Interviewer: A leucine sits among the charged and polar side chains of a helical face on our target, the flagellar rod protein from Photodesmus. The target sequence is: MIELTDVRNLDNKIRSILSNKEIHAKEIIKLVDNREQILLKILKYIKETPNLSKSKNWVLLLEETKQLTNHLQHKTNQIGEKLKTYRYACKSIQKYEKI

The binder is a nanobody, numbered sequentially along its chain, and it starts as: EVQLVESGGGQVETGGSLRLSCQASGSTSSIYGTAWFRQRPGKEREFVATISNSDGYPTYGSSVKGRFTISRDNAKSTVYLQMNSLKPEDTAVYYCYAYYAYGDSWGQGTQVTVSS

How do the two meet?

Designer: That leucine is the target's Leu60, and the binder's Ala35, Phe37, Phe47, Thr50, Tyr97 and Tyr99 gather around it. The binder's CDR2 loop reaches the target's Asn12, Arg15 and Gln67. Every structure and binding change here is a computational prediction, and none is an observation.

Interviewer: The first trial is T34S, in the binder's CDR1, where Thr34 has no lasting contact with the target. Does it weaken or strengthen the predicted grip?

Designer: Neither, it is essentially unchanged. Serine makes no steady contact either, so the missing methyl group probably matters little. The starting sequence remains the working design.

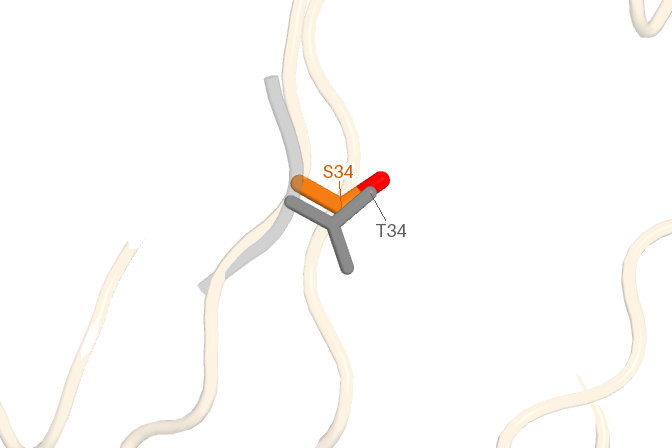
T34S, with no target residue near enough to draw; close-ups show the old side chain in gray, the new one in orange and target residues in blue. Each close-up shows one of several predicted models, with close polar atoms joined by dashes; the text goes by what most predictions agree on, which may be fewer bonds.

Interviewer: In CDR2, Asp55 forms a salt bridge with the target's Arg15. True or false: D55E would outperform the working design.

Designer: False, it is predicted to underperform badly, and no reliable binding arrangement emerges. Glutamate keeps the charge but adds a methylene, which may carry the carboxylate past the spot where it meets the arginine. Asp55 stays.

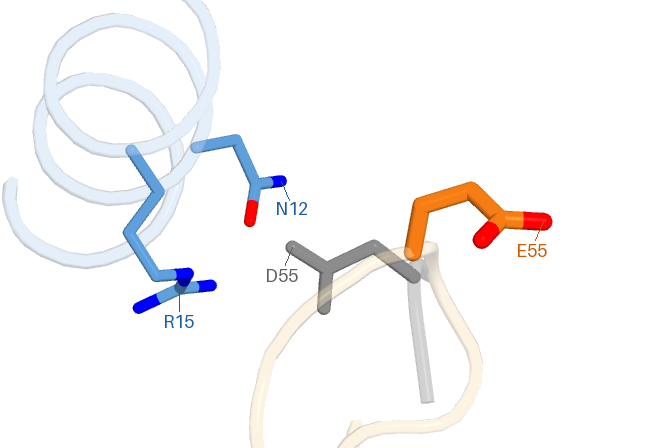
D55E laid onto the earlier design's pose, with the target's Asn12 and Arg15.

Interviewer: Ser52, in the same loop, only grazes the target's Asn12. Does S52T leave the target bound more firmly?

Designer: Yes, far more firmly in the prediction, and it becomes the working design. Thr52 rests against the target's Arg15. The binder's Tyr32 moves from Thr5 to Arg8 and hydrogen-bonds to Arg15, while the binder's Arg45 gains a backbone hydrogen bond to Lys56. Hydrogen bonds from Ser54 to Asn12 and from the Pro58 backbone to Gln67 are lost. The added methyl group plausibly gives Arg15 a better surface to lie on, helping the interface settle around it.

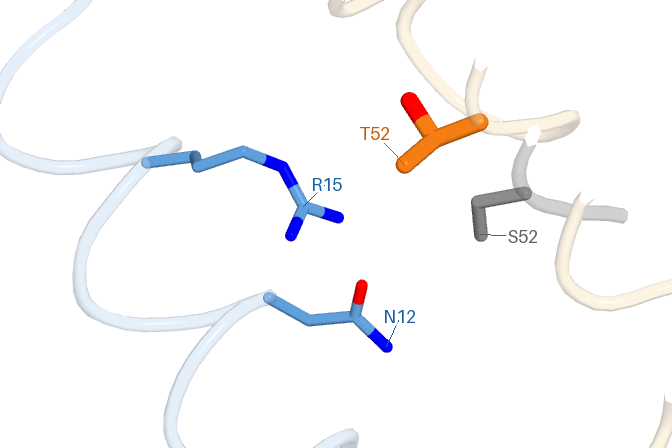
S52T, with the target's Asn12 and Arg15.

Interviewer: In CDR3, Tyr100 just brushes the target's Asn57. True or false: Y100E would boost affinity.

Designer: False; predicted affinity falls sharply, and the variant cannot be placed on the target with confidence. So light a contact doesn't explain that. The ring may help support its own loop, and the swap is set aside.

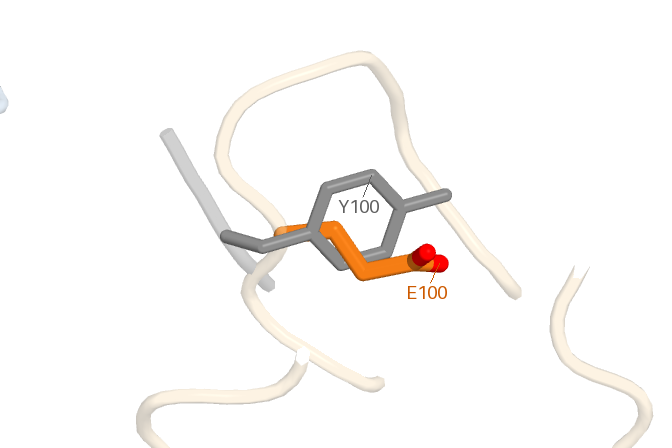
Y100E laid onto the earlier design's pose, with no target residue near enough to draw.

Interviewer: Now A98T+Y100E, which pairs that swap with one at Ala98, a CDR3 residue without steady target contact. Is affinity left intact?

Designer: No, predicted affinity actually increases, and both swaps enter the working design. Thr98 stays off the target and Glu100 only skims Asn57, so the contacts offer no explanation. Glutamate fares very differently with threonine nearby, perhaps because that branched side chain steadies the loop. Without A98T alone, we can't say what it would achieve by itself.

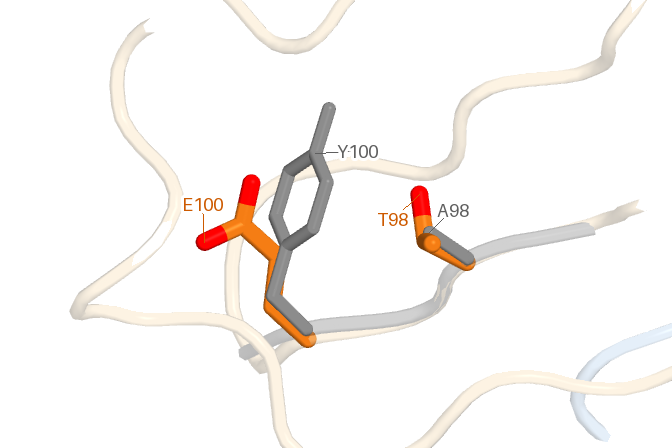
A98T+Y100E, with no target residue near enough to draw.

Interviewer: The binder's Thr50, in CDR2, lies against the target's Leu60. After T50R, does the binder attach better?

Designer: No, it is expected to attach far less well. Arg50 keeps the Leu60 contact, forms a salt bridge with Glu64 and hydrogen-bonds to Gln67, but it also brings positive charge close to the target's Arg15. The binder's Thr52 loses Arg15, and its Tyr99 no longer lies against Glu64. Crowding and repulsion probably outweigh the new bonds, so Thr50 stays.

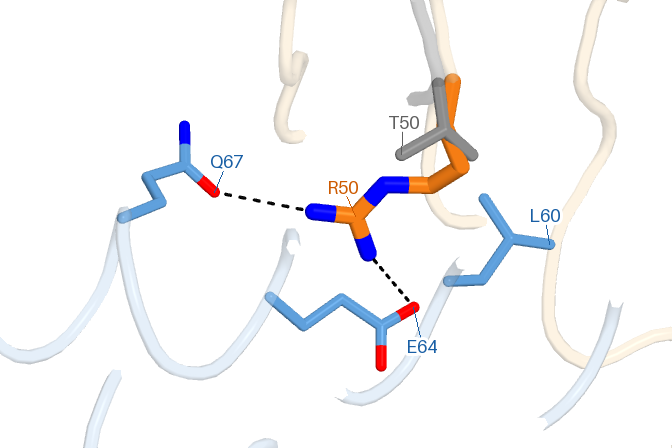
T50R, with the target's Leu60, Glu64 and Gln67.

Interviewer: S30Q+T50R replaces that threonine again, along with Ser30, which makes no lasting target contact from CDR1. Is the predicted grip weaker or stronger?

Designer: Much weaker, and neither swap is kept. Gln30 finds no steady partner, while Arg50 again pairs with Glu64 and sits near Arg15. The arginine is the likely cause, given its result alone. This time the binder's Thr52 keeps its contact, so losing that cannot be the whole explanation.

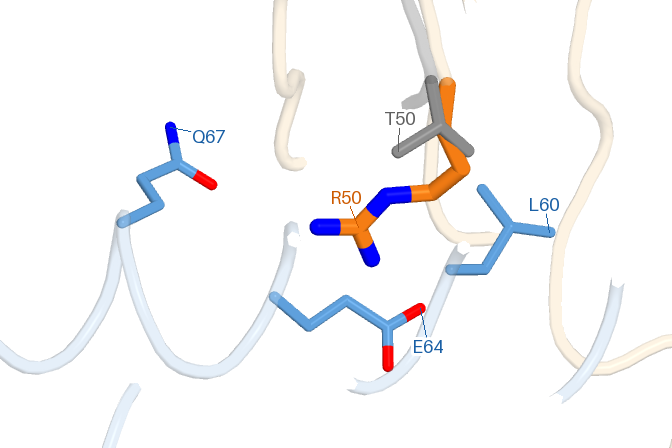
T50R in the double variant, with the target's Leu60, Glu64 and Gln67.

Interviewer: Back to Asp55 and its salt bridge with the target's Arg15. True or false: D55N would beat the working design.

Designer: False, it is predicted to fall far behind, with no dependable fit to the target. Asparagine keeps roughly the shape and loses the charge, whereas glutamate keeps the charge and alters the reach. Together they suggest this position needs both, so aspartate remains.

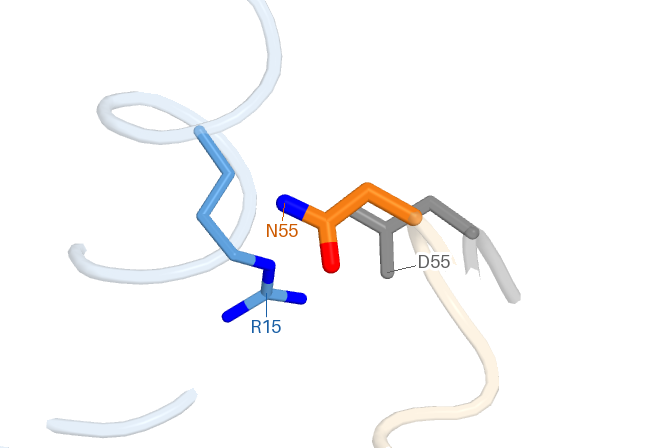
D55N laid onto the earlier design's pose, with the target's Arg15.

Interviewer: What about S30Q alone, at that serine with no target partner? Is the target held more firmly?

Designer: No, about as firmly, by the prediction. Glutamine also stays clear of the target, which supports blaming Arg50 for the earlier pair's result. The working design is unchanged.

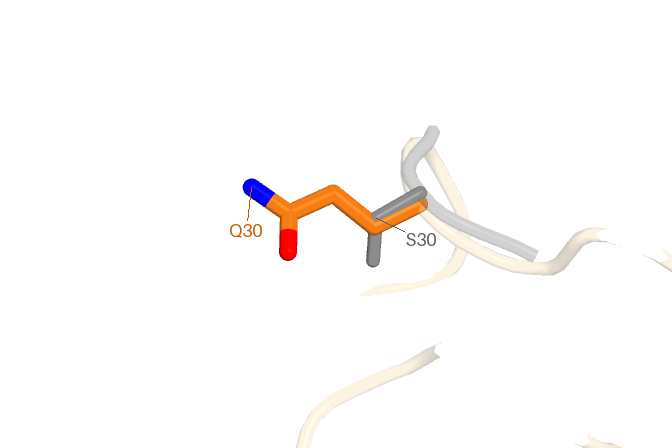
S30Q, with no target residue near enough to draw.

Interviewer: Next is S54Y+E100Y. Ser54 in CDR2 lightly touches the target's Asn12 and Arg15, and Glu100 skims Asn57. True or false: affinity would rise.

Designer: False; computed affinity goes down, and the pair is dropped. Tyr54 only grazes Asn12, Tyr100 only grazes Asn57, and the binder's Thr52 loses its contact with Arg15. A bulky ring at 54 might disturb CDR2, or glutamate might suit position 100 better alongside Thr98. This trial can't separate the two.

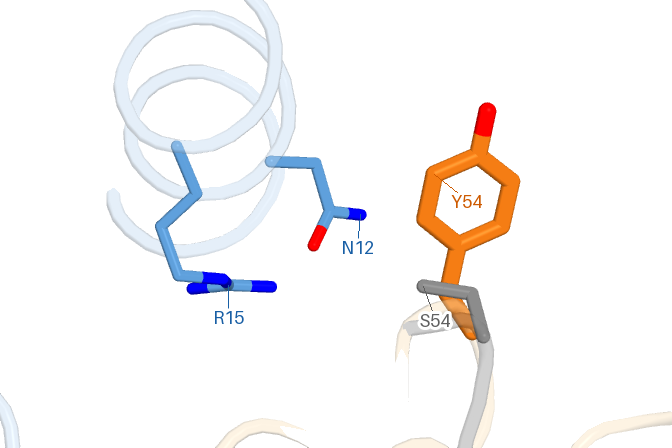
S54Y from the S54Y+E100Y variant, with the target's Asn12 and Arg15.

Interviewer: Tyr99 in CDR3 now lies against the target's Arg8, Leu60 and Glu64, and hydrogen-bonds to Glu64. Does Y99D leave affinity intact?

Designer: No, predicted affinity drops steeply, and no trustworthy complex emerges. Aspartate might look like a partner for Arg8, but it probably can't replace the ring's broad cover, and it would put negative charge near both Leu60 and Glu64. Tyr99 stays.

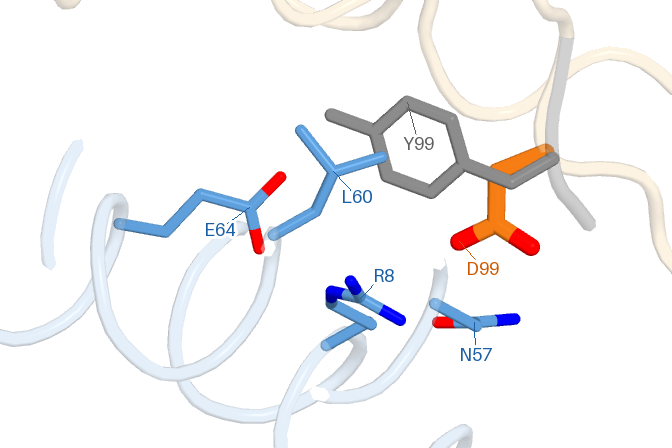
Y99D laid onto the earlier design's pose, with the target's Arg8, Asn57, Leu60 and Glu64.

Interviewer: T50Y returns to the threonine that touches the target's Leu60. Does the binder attach better afterwards?

Designer: No, it is predicted to attach much less well, and its position on the target becomes uncertain. Tyrosine is uncharged, so repulsion from Arg15 can't account for both replacements. Arginine and tyrosine are both large, which suggests there is room only for something small. We keep Thr50.

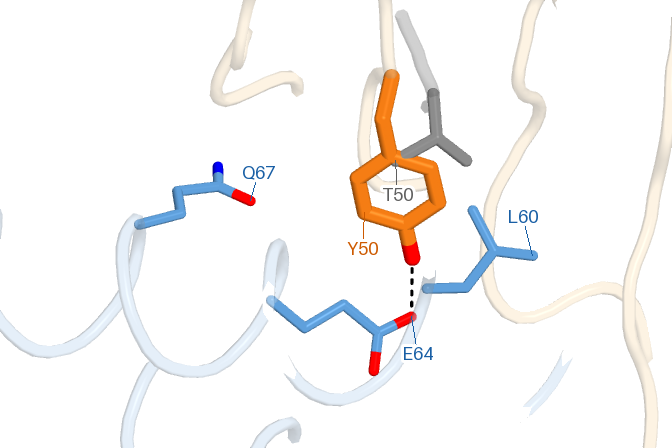
T50Y, with the target's Leu60, Glu64 and Gln67.

Interviewer: T52D+T59H changes CDR2 where Thr52 meets the target's Arg15 and Thr59 meets Glu63 and Gln67. Does the grip weaken or strengthen?

Designer: It weakens greatly in the prediction, leaving no convincing placement, so both threonines stay. Aspartate could attract Arg15, but it gives up the methyl group and adds negative charge near the binder's own Asp55. Histidine may be too bulky against the helix. Either or both could be responsible.

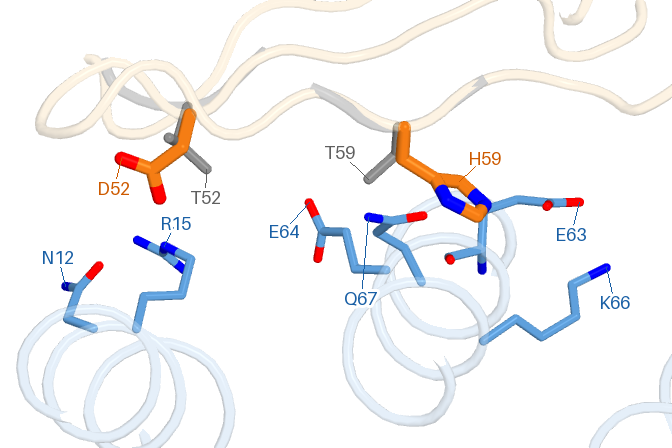
T52D+T59H laid onto the earlier design's pose, with the target's Asn12, Arg15, Glu63, Glu64, Lys66 and Gln67.

Interviewer: Y57I+T59Q alters that same Thr59 along with Tyr57, which spans the target's Arg15, Gln67 and His71 and hydrogen-bonds to His71. True or false: it would outperform the working design.

Designer: False, it is expected to do far worse, again without a reliable arrangement, and is not adopted. Isoleucine lacks the flat ring and the hydroxyl that seem suited to these polar partners, and glutamine is longer than threonine. Neither swap appears alone, so the blame can't be divided.

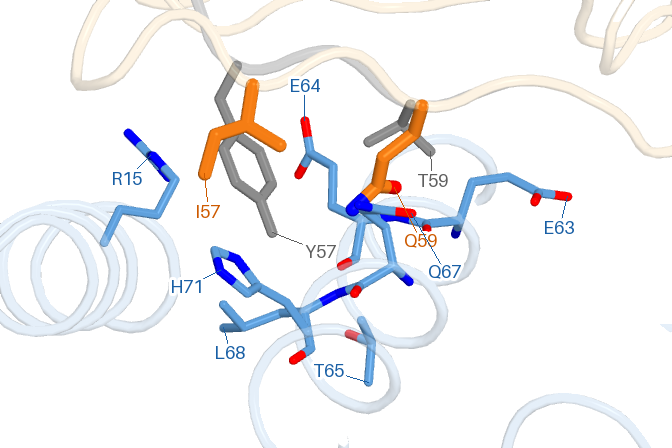
Y57I+T59Q laid onto the earlier design's pose, with the target's Arg15, Glu63, Glu64, Thr65, Gln67, Leu68 and His71.

Interviewer: Tyr32 in CDR1 leans on the target's Arg8 and hydrogen-bonds to Arg15. Does Y32R leave the target bound more firmly?

Designer: No, the predicted hold is far looser. Arg32 turns to the target's Glu3 for a salt bridge and to Thr5 for a hydrogen bond. Some contacts appear elsewhere, but the binder's Thr52 loses Arg15 and its Tyr57 loses His71. A positive side chain is probably unwelcome beside the target's arginines, and the interface seems to shift as it finds other partners. Tyr32 is retained.

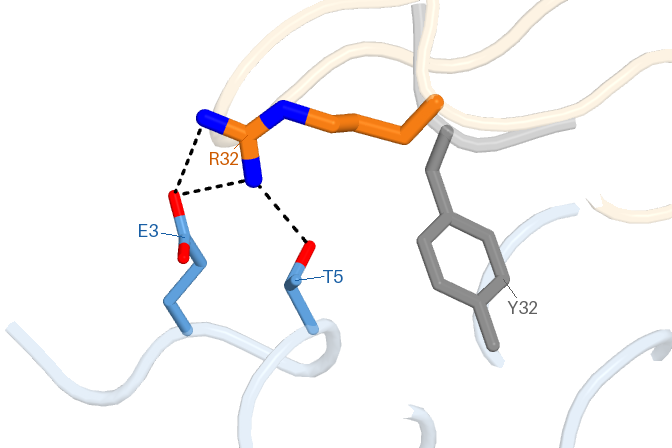
Y32R with the old binder laid onto the new pose, showing the target's Glu3 and Thr5.

Interviewer: Gly103 in CDR3 has no steady contact with the target. True or false: G103P would boost affinity.

Designer: True, predicted affinity goes up, and the swap joins the working design. Pro103 makes no lasting contact itself, but the binder's Glu100 gains a salt bridge with Arg8 and a hydrogen bond to Asn57, while its Tyr97 loses a hydrogen bond to the Asn57 backbone. Proline restricts a backbone that glycine leaves flexible, so it may hold the loop with Glu100 facing the target.

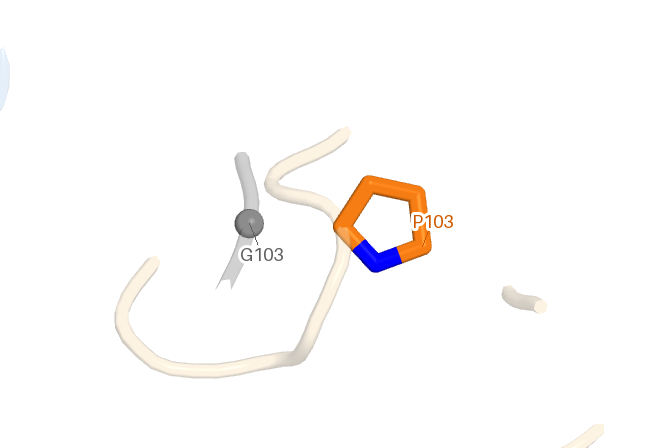
G103P, with no target residue near enough to draw.

Interviewer: Which design comes out best overall?

Designer: The one carrying S52T+A98T+Y100E+G103P. It is predicted to bind far better than the start, with a confidently modelled interface. Its sequence is: EVQLVESGGGQVETGGSLRLSCQASGSTSSIYGTAWFRQRPGKEREFVATITNSDGYPTYGSSVKGRFTISRDNAKSTVYLQMNSLKPEDTAVYYCYTYEAYPDSWGQGTQVTVSS

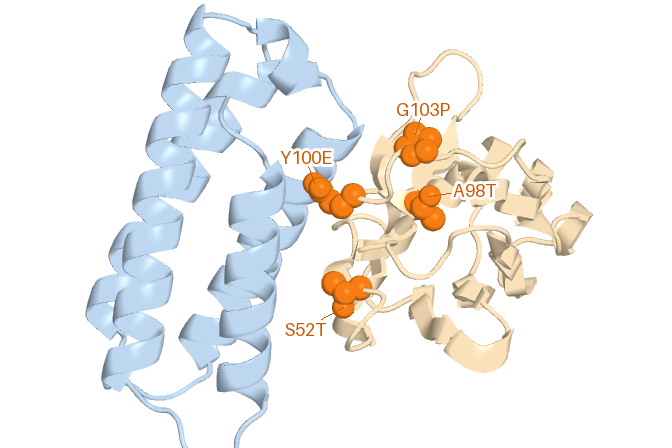
The whole final complex, with the target in pale blue, the binder in pale orange and the side chains that differ from the start as orange spheres.

Interviewer: So what does this target want from a binder?

Designer: The predictions favor a snug, largely aromatic cover over the target's Leu60 and Lys56, supplied by the binder's Ala35, Phe37, Phe47, Tyr97, Tyr99 and Trp106, with a small residue such as threonine at 50. For the target's Arg15, they favor the short, charged Asp55, a threonine at 52 and the rings of Tyr32 and Tyr57. Tyr57 and Thr59 also meet Gln67, though swaps there come only in pairs.

The target's Arg8 is met by Tyr32, Tyr99 and Glu100, with the glutamate favored only once Thr98 is present and forming its salt bridge after Pro103 arrives. Loop residues that never hold the target can therefore still matter, although the swaps at 30 and 34 make little difference.

The predictions argue against bulk at 50, a change of length or charge at 55, trading the rings at 32 or 99 for charged groups, and positive charge near the target's arginines, even when it brings a new salt bridge.